The target is dTDP-4-dehydrorhamnose 3,5-epimerase from Candidatus Methylopumilus planktonicus.

Target sequence: MRFSSLEIPDVLLIEPKIFEDERGIVFESYRENLIEEKIGRKISFVQENICVSKKGFVRGLHYQTYPMEQDKLVRVTRGEVFDVVVDLRKNLPTFGQYITQVLSSKNRKQLFIPFGFAHGFLTLSDESEFSYKLSNYYSPENQHCLLWSDPQLAIPWPYDFKRIKASIRDQQGHFFDHTNLEASKID

Starting minibinder: MRLSKEVLNEIREKKLGVIPPVNPKDKENAKIFFEAPDGQLYVIDKDLELKPTTWEEVEKEKSK

This is the structural model for those sequences.
Amino acid sequence: MRFSSLEIPDVLLIEPKIFEDERGIVFESYRENLIEEKIGRKISFVQENICVSKKGFVRGLHYQTYPMEQDKLVRVTRGEVFDVVVDLRKNLPTFGQYITQVLSSKNRKQLFIPFGFAHGFLTLSDESEFSYKLSNYYSPENQHCLLWSDPQLAIPWPYDFKRIKASIRDQQGHFFDHTNLEASKID
Amino acid sequence: MRLSKEVLNEIREKKLGVIPPVNPKDKENAKIFFEAPDGQLYVIDKDLELKPTTWEEVEKEKSK
Repeated sequence: MRFSSLEIPDVLLIEPKIFEDERGIVFESYRENLIEEKIGRKISFVQENICVSKKGFVRGLHYQTYPMEQDKLVRVTRGEVFDVVVDLRKNLPTFGQYITQVLSSKNRKQLFIPFGFAHGFLTLSDESEFSYKLSNYYSPENQHCLLWSDPQLAIPWPYDFKRIKASIRDQQGHFFDHTNLEASKID
Repeated sequence: MRLSKEVLNEIREKKLGVIPPVNPKDKENAKIFFEAPDGQLYVIDKDLELKPTTWEEVEKEKSK
């Protein structure tokens, strides 16, 4: 299992080691102690969701606020997605920066996404099966949606915007608010 | 780029979609182009105002 830092180092790219023989393949899709070693803290994933999505659908960008913040471990079990993670930690110089990654069943790439990030993905294949582990239960009162098409972030979705579809809730996500960058300069 | 609430509301009301930036690394100098569902194009530049534009202007920006 290989760990790599990305443009925002707290987001980890995880690549499992594949063992192959005449029957097929085996790999560790999750190993708690290795993740905890890399992030320097204990983690407990208490819920896992599976999403099946059609080509051209966006889900997100979702996050949960205190007291129900979520670390996420995400992977694609079938198909291919364009995954996006936006830094919402208002006291950091990376606030409002984002990471993009293509995740697929073929590349088997995973992301560890600490709490404080908004997360979503666009399905590029005809269908995707997306798995994510969560460190806190779904909390409707604390869940929020950052607009996937926010013009200030200008995320480079590799798809014709007229053909991108999203749920009503995800279409009504809030705009990114730069005000907190101004406040962080005062300190 | 930091947009006013008035401009953000207009973008939402017109259901504008962002056309992916020509140079994503140079965001400070980049224009942001939008397309409406009816095909009308818009641009935001340094003045932070939403203005009509054309595909000719989009292509001109790509050739820089």

All structures here are computed, and every effect rests on the score a prediction gave the interface, with nothing measured.

## Mutant 1

Changing the binder's Gly17 to Arg, Lys27 to Pro and Ile32 to Arg gave a mutant that scored below the starting design, which remained the baseline. Neither could be placed reliably on the target, so contacts cannot explain the difference. Gly17 lay in the first strand, Lys27 in a loop and Ile32 in the second strand.

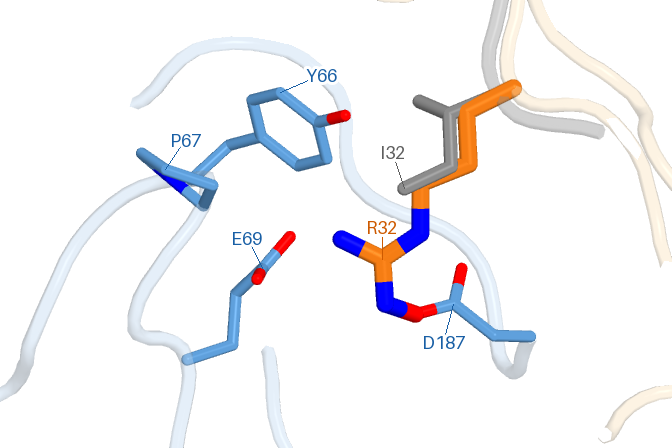
Ile32 to Arg near target Tyr66, Pro67, Glu69 and Asp187, with the old binder overlaid on the new pose (old side chain gray, new orange, target residues blue). Only one of the repeated predictions is pictured each time, with dashes for its possible hydrogen bonds; some don't hold up in repeat predictions, and the text doesn't count them.

## Mutant 2

With Arg12 to Tyr in the first helix, and Leu16 to Tyr and Pro37 to Lys in loops, the binder came out behind in the prediction. Tyrosine offers a broad ring for packing, but no dependable binding mode emerged, and the changes were dropped.

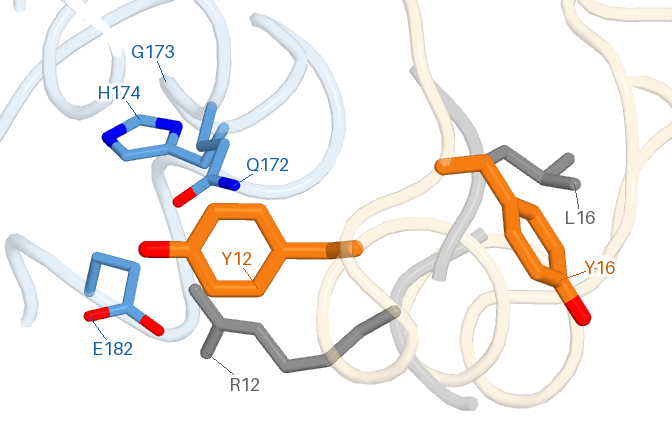
Arg12 to Tyr and Leu16 to Tyr near target Gln172, Gly173, His174 and Glu182, with the old binder overlaid on the new pose.

## Mutant 3

Met1 to Thr at the N-terminus, together with Glu35 to Tyr in the second strand, was inferior by the score. The pair shortened a greasy side chain and traded a negative charge for a ring, while the binder's placement stayed uncertain.

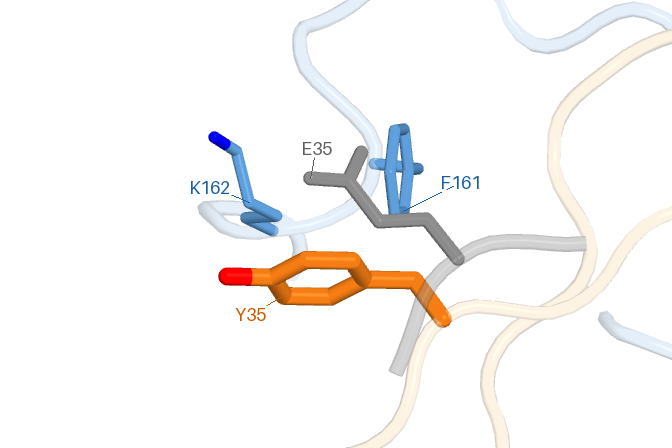
Glu35 to Tyr, shown with target Phe161 and Lys162.

## Mutant 4

The combination of Leu3 to Ile in the N-terminal loop, Arg12 to Asp and Glu35 to Arg was predicted to bind worse than the baseline. The latter two changes reversed charges, but without a trustworthy complex I could not tie either to a target residue.

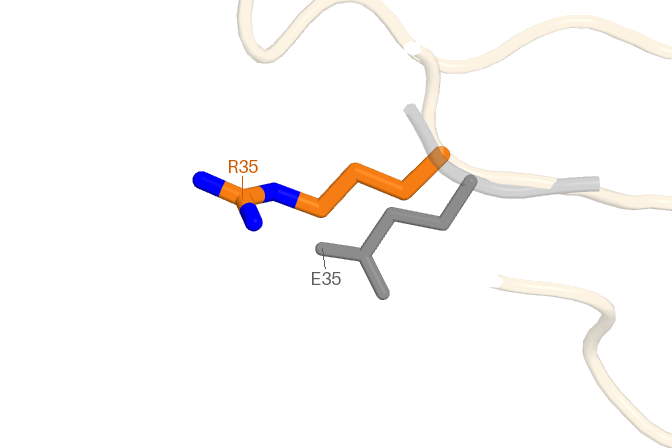
Glu35 to Arg, with the old binder overlaid on the new pose and no target residue close enough to draw.

## Mutant 5

Leu8 to Ile and Arg12 to Tyr, both in the first helix, scored below the baseline. Isoleucine branches close to the backbone and generally suits helices less well than leucine, though the docking was too uncertain to say whether that mattered.

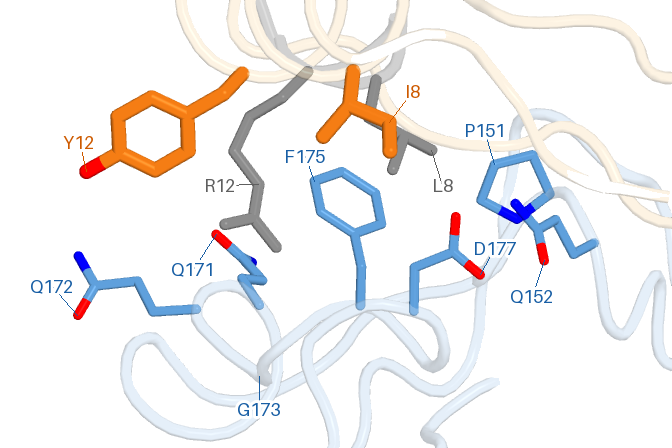
Leu8 to Ile and Arg12 to Tyr, shown with target Pro151, Gln152, Gly173 and Phe175.

## Mutant 6

Arg2 to Glu in the N-terminal loop, paired with Glu35 to Gln, came out behind in the prediction. Reversing one charge and neutralizing another still left the binder without a well-defined site.

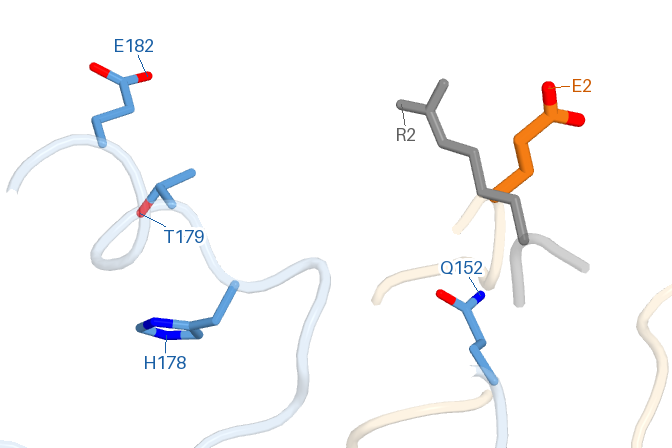
Arg2 to Glu, shown with target Gln152, His178, Thr179 and Glu182.

## Mutant 7

A mutant carrying Arg2 to Lys and Leu3 to Ile was inferior by the score. These conservative changes preserved the loop's positive charge and hydrophobic character, and the unresolved pose offered no explanation.

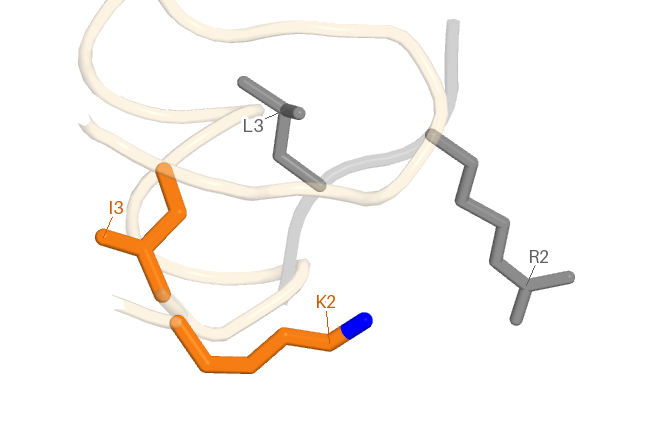
Arg2 to Lys and Leu3 to Ile, with the old binder overlaid on the new pose and no target residue in range.

## Mutant 8

Leu3 to Glu with Glu35 to Met was predicted to bind worse. In effect, a negative charge moved from the second strand to the N-terminal loop. No credible docking resulted, and the starting design stayed the baseline.

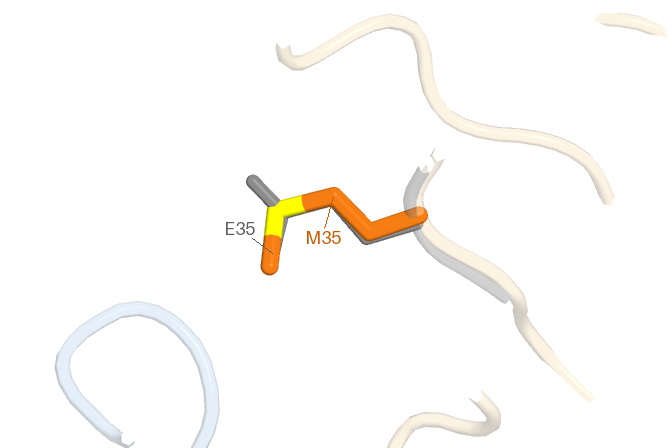
Glu35 to Met, with the old binder overlaid on the new pose and no target residue near enough to show.

## Mutant 9

Val18 to Met in the first strand and Leu41 to Pro in the third scored far above the baseline. The binder now took up a defined position, with Met18 resting against the target's Ser149, Pro151 and Ala154. Methionine is longer and more flexible than valine, and plausibly reached this loop's small side chains more easily.

Pro41 made no consistent contact with the target, but it could have acted through the binder's own conformation, so the credit cannot be divided. Both changes entered the new baseline.

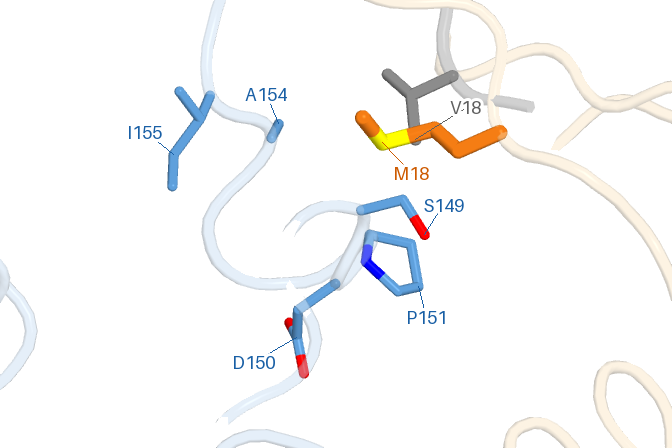
Val18 to Met, shown with target Ser149, Asp150, Pro151, Ala154 and Ile155.

## Mutant 10

Together, Arg2 to Met, Leu8 to Val and Ile11 to Gln came out far behind in the prediction. In the baseline, Arg2 lay against the target's His178, Leu8 packed against Gln152 and Phe175, and Ile11 grazed Pro151 and Phe175. The mutant lost its defined pose and was set aside. A shorter side chain at 8 and a polar one at 11 may have weakened the helix's hydrophobic cover over Phe175, although the loss of Arg2 could also have contributed.

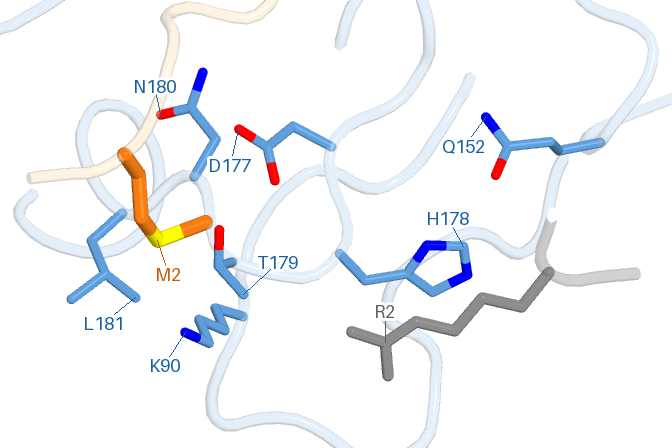
Arg2 to Met near target Gln152, Asp177, His178 and Thr179, with the mutant overlaid on the earlier design's pose.

## Mutant 11

Ala30 to Met, in the loop before the second strand, and Ile32 to Val were superior by the score. Ala30 had made no persistent contact, whereas Met30 just reached the target's Ala154. Ile32 had only brushed Pro151 and Ala154, while Val32 settled against Pro151. The smaller valine may have let the strand sit more snugly on the proline ring, with methionine adding some nonpolar reach. Neither was tested alone, and both were carried forward.

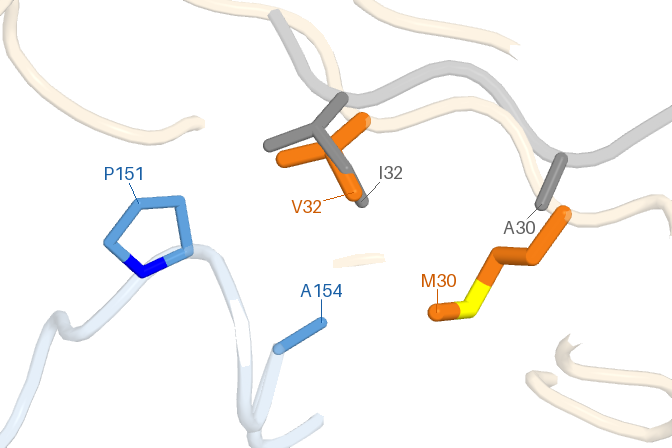
Ala30 to Met and Ile32 to Val, shown with target Pro151 and Ala154.

## Mutant 12

Leu8 to Tyr and Pro20 to Leu, the latter in the first strand, scored about level with the baseline, which was retained. Tyr8 kept leucine's packing against the target's Gln152 and Phe175, and added contact with Pro151 and a hydrogen bond to Asp150. Pro20 had rested on Pro156, Trp157 and Phe161, but Leu20 found no regular partner.

The pose also shifted. The binder's Ile11 gained packing against Pro151, and its Met18 and Pro21 against Phe161. Meanwhile Met18 left Pro151, Ile19 left Phe161, and Arg12 lost its hydrogen bond to the target's Gly173 backbone. The gains and losses seem to have roughly cancelled.

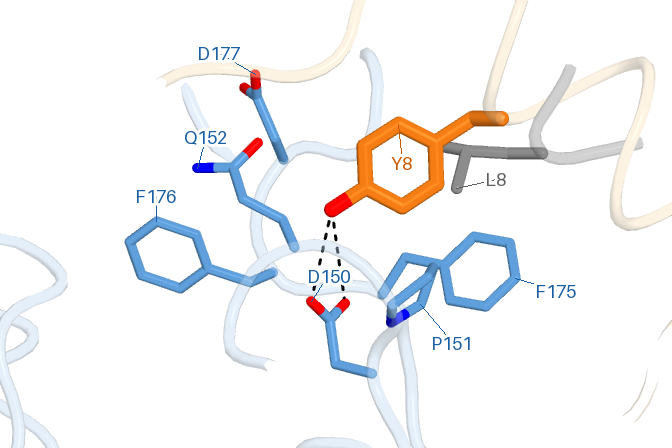
Leu8 to Tyr, shown with target Asp150, Pro151, Gln152 and Phe175.

## Mutant 13

With Arg2 to Ala and Pro21 to Leu, the binder was predicted to bind far worse. Arg2 had packed against the target's His178, and Pro21, in the first strand, against Ala154, Ile155 and Pro156. The mutant could no longer be placed with confidence, and the baseline stood. Alanine probably could not reach the histidine, while leucine altered both shape and backbone freedom at 21. This pair alone could not show which mattered.

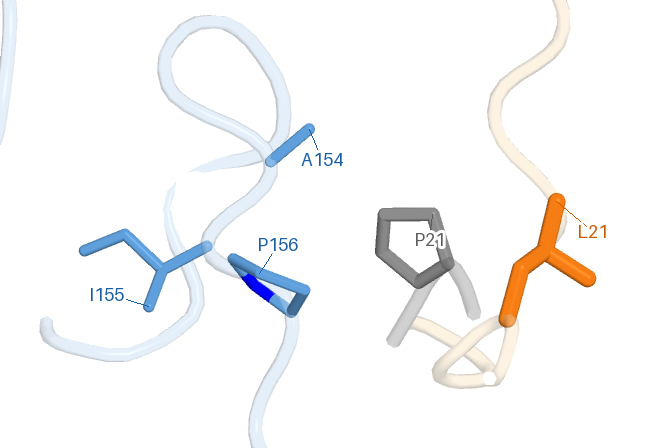
Pro21 to Leu near target Ala154, Ile155 and Pro156, with the mutant overlaid on the earlier design's pose.

## Mutant 14

Val32 to Asp and Glu35 to Asp, both in the second strand, were far inferior by the score. Val32 had covered the target's Pro151, while Glu35 lay against Phe161 and formed a salt bridge with Lys162. No reliable pose survived. A carboxylate is a poor partner for a proline ring, and the shorter acid at 35 may have fallen short of the lysine. Aspartate is also generally unfavorable in strands.

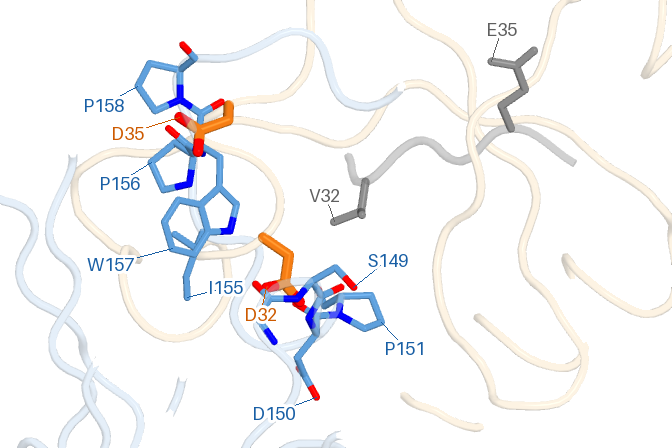
Val32 to Asp and Glu35 to Asp near target Ser149, Pro151, Ile155 and Pro156, with the mutant overlaid on the earlier design's pose.

## Mutant 15

Changing Ile19 to Thr in the first strand and Lys27 to Arg gave a mutant that scored far below the baseline. Ile19 had packed against the target's Phe161, and Lys27 had only skimmed Tyr98. Afterwards the docking became uncertain. I suspect the smaller, more polar threonine suited the phenyl ring poorly, but the change at 27 was not tested separately.

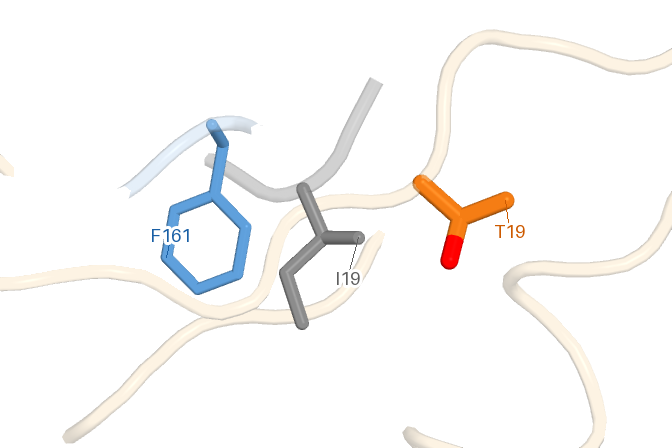
Ile19 to Thr near target Phe161, with the mutant overlaid on the earlier design's pose.

## Mutant 16

Ile19 to Trp and Phe34 to Trp came out far behind in the prediction. The baseline's Ile19 met the target's Phe161, and its Phe34, in the second strand, met Pro151. With the tryptophans, the binder had no convincing placement and was discarded. The large indole rings may have crowded the interface or the binder's own strands, so extra hydrophobic area was apparently no substitute for fit.

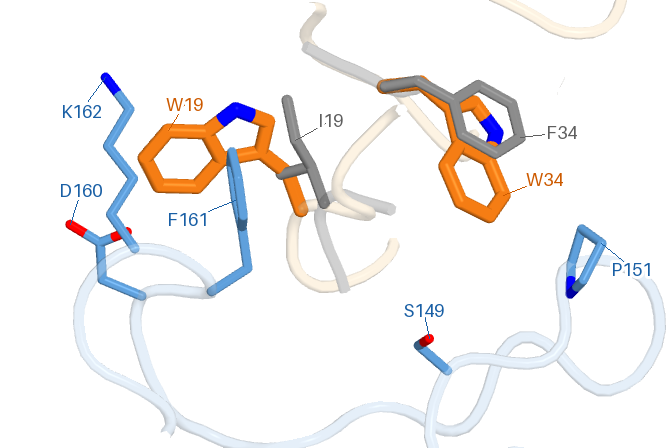
Ile19 to Trp and Phe34 to Trp, shown with target Ser149, Pro151, Phe161 and Lys162.

## Mutant 17

Pro20 to Ala, Pro21 to Leu and Glu49 to Lys were together predicted to bind better, and all three were kept. Ala20 gave up proline's packing on the target's Pro156, Trp157 and Phe161, retaining only a light touch on Phe161. Leu21 kept the contact with Ala154 and exchanged Ile155 and Pro156 for Phe161. Loop position 49 had no stable target contact before or after.

Nearby, the binder's Met18 gained Phe161 and released Ala154, Ile19 moved from Phe161 to Lys162, and Pro24 left Pro156. Replacing both prolines may have let the strand regroup its hydrophobic side chains around Phe161, though no change was isolated. Leu21 had also appeared in mutant 13, so that loss more likely reflected Ala2, or leucine's fit beside Pro20, than leucine as such.

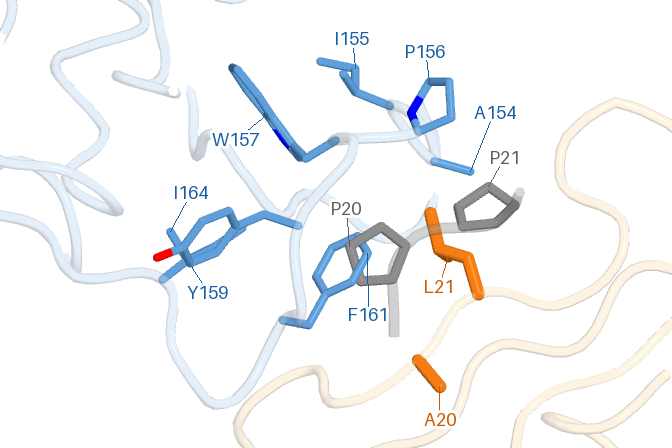
Pro20 to Ala and Pro21 to Leu, shown with target Ala154, Ile155, Pro156, Trp157 and Phe161.

## What the predictions favor

The best design was mutant 17, which scored far above the start and had a confidently predicted interface. It carried Val18 to Met, Pro20 to Ala, Pro21 to Leu, Ala30 to Met, Ile32 to Val, Leu41 to Pro and Glu49 to Lys.

Its sequence: MRLSKEVLNEIREKKLGMIALVNPKDKENMKVFFEAPDGQPYVIDKDLKLKPTTWEEVEKEKSK

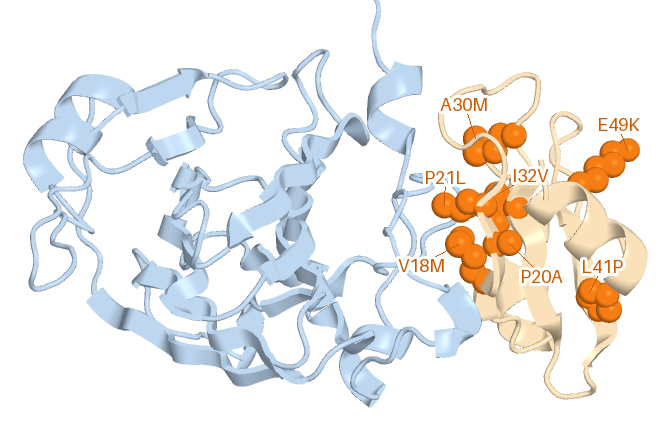
The whole final complex, with the target pale blue, the binder pale orange and side chains that differ from the start as orange spheres.

The predictions favor nonpolar cover over the target's Pro151, Ala154, Phe161 and Phe175. Flexible aliphatic side chains suited the first strand, where the binder's Met18 spanned Ser149, Pro151 and Phe161, and Leu21 bridged Ala154 and Phe161. The binder's Leu3 and aromatic Phe34 also covered Pro151, while Leu8, Ile11 and Arg12 gathered around Phe175.

Polar contacts completed the modelled interface. The binder's Glu35 formed a salt bridge with target Lys162, against which Ile19 packed, and Arg12 hydrogen-bonded to the Gly173 backbone. At the binder's N-terminus, the backbone of Met1 hydrogen-bonded to Gln152 and His178, that of Leu3 to Gln152, and Arg2 lay against His178.

Because changes always came in groups, the cautions are inferences. The predictions favor keeping arginine at 2, a full-length acid at 35, leucine or a larger residue at 8, and a medium-sized hydrophobe at 19. They argue against polar replacements at 11 and 19, charge at 32, and tryptophans together at 19 and 34.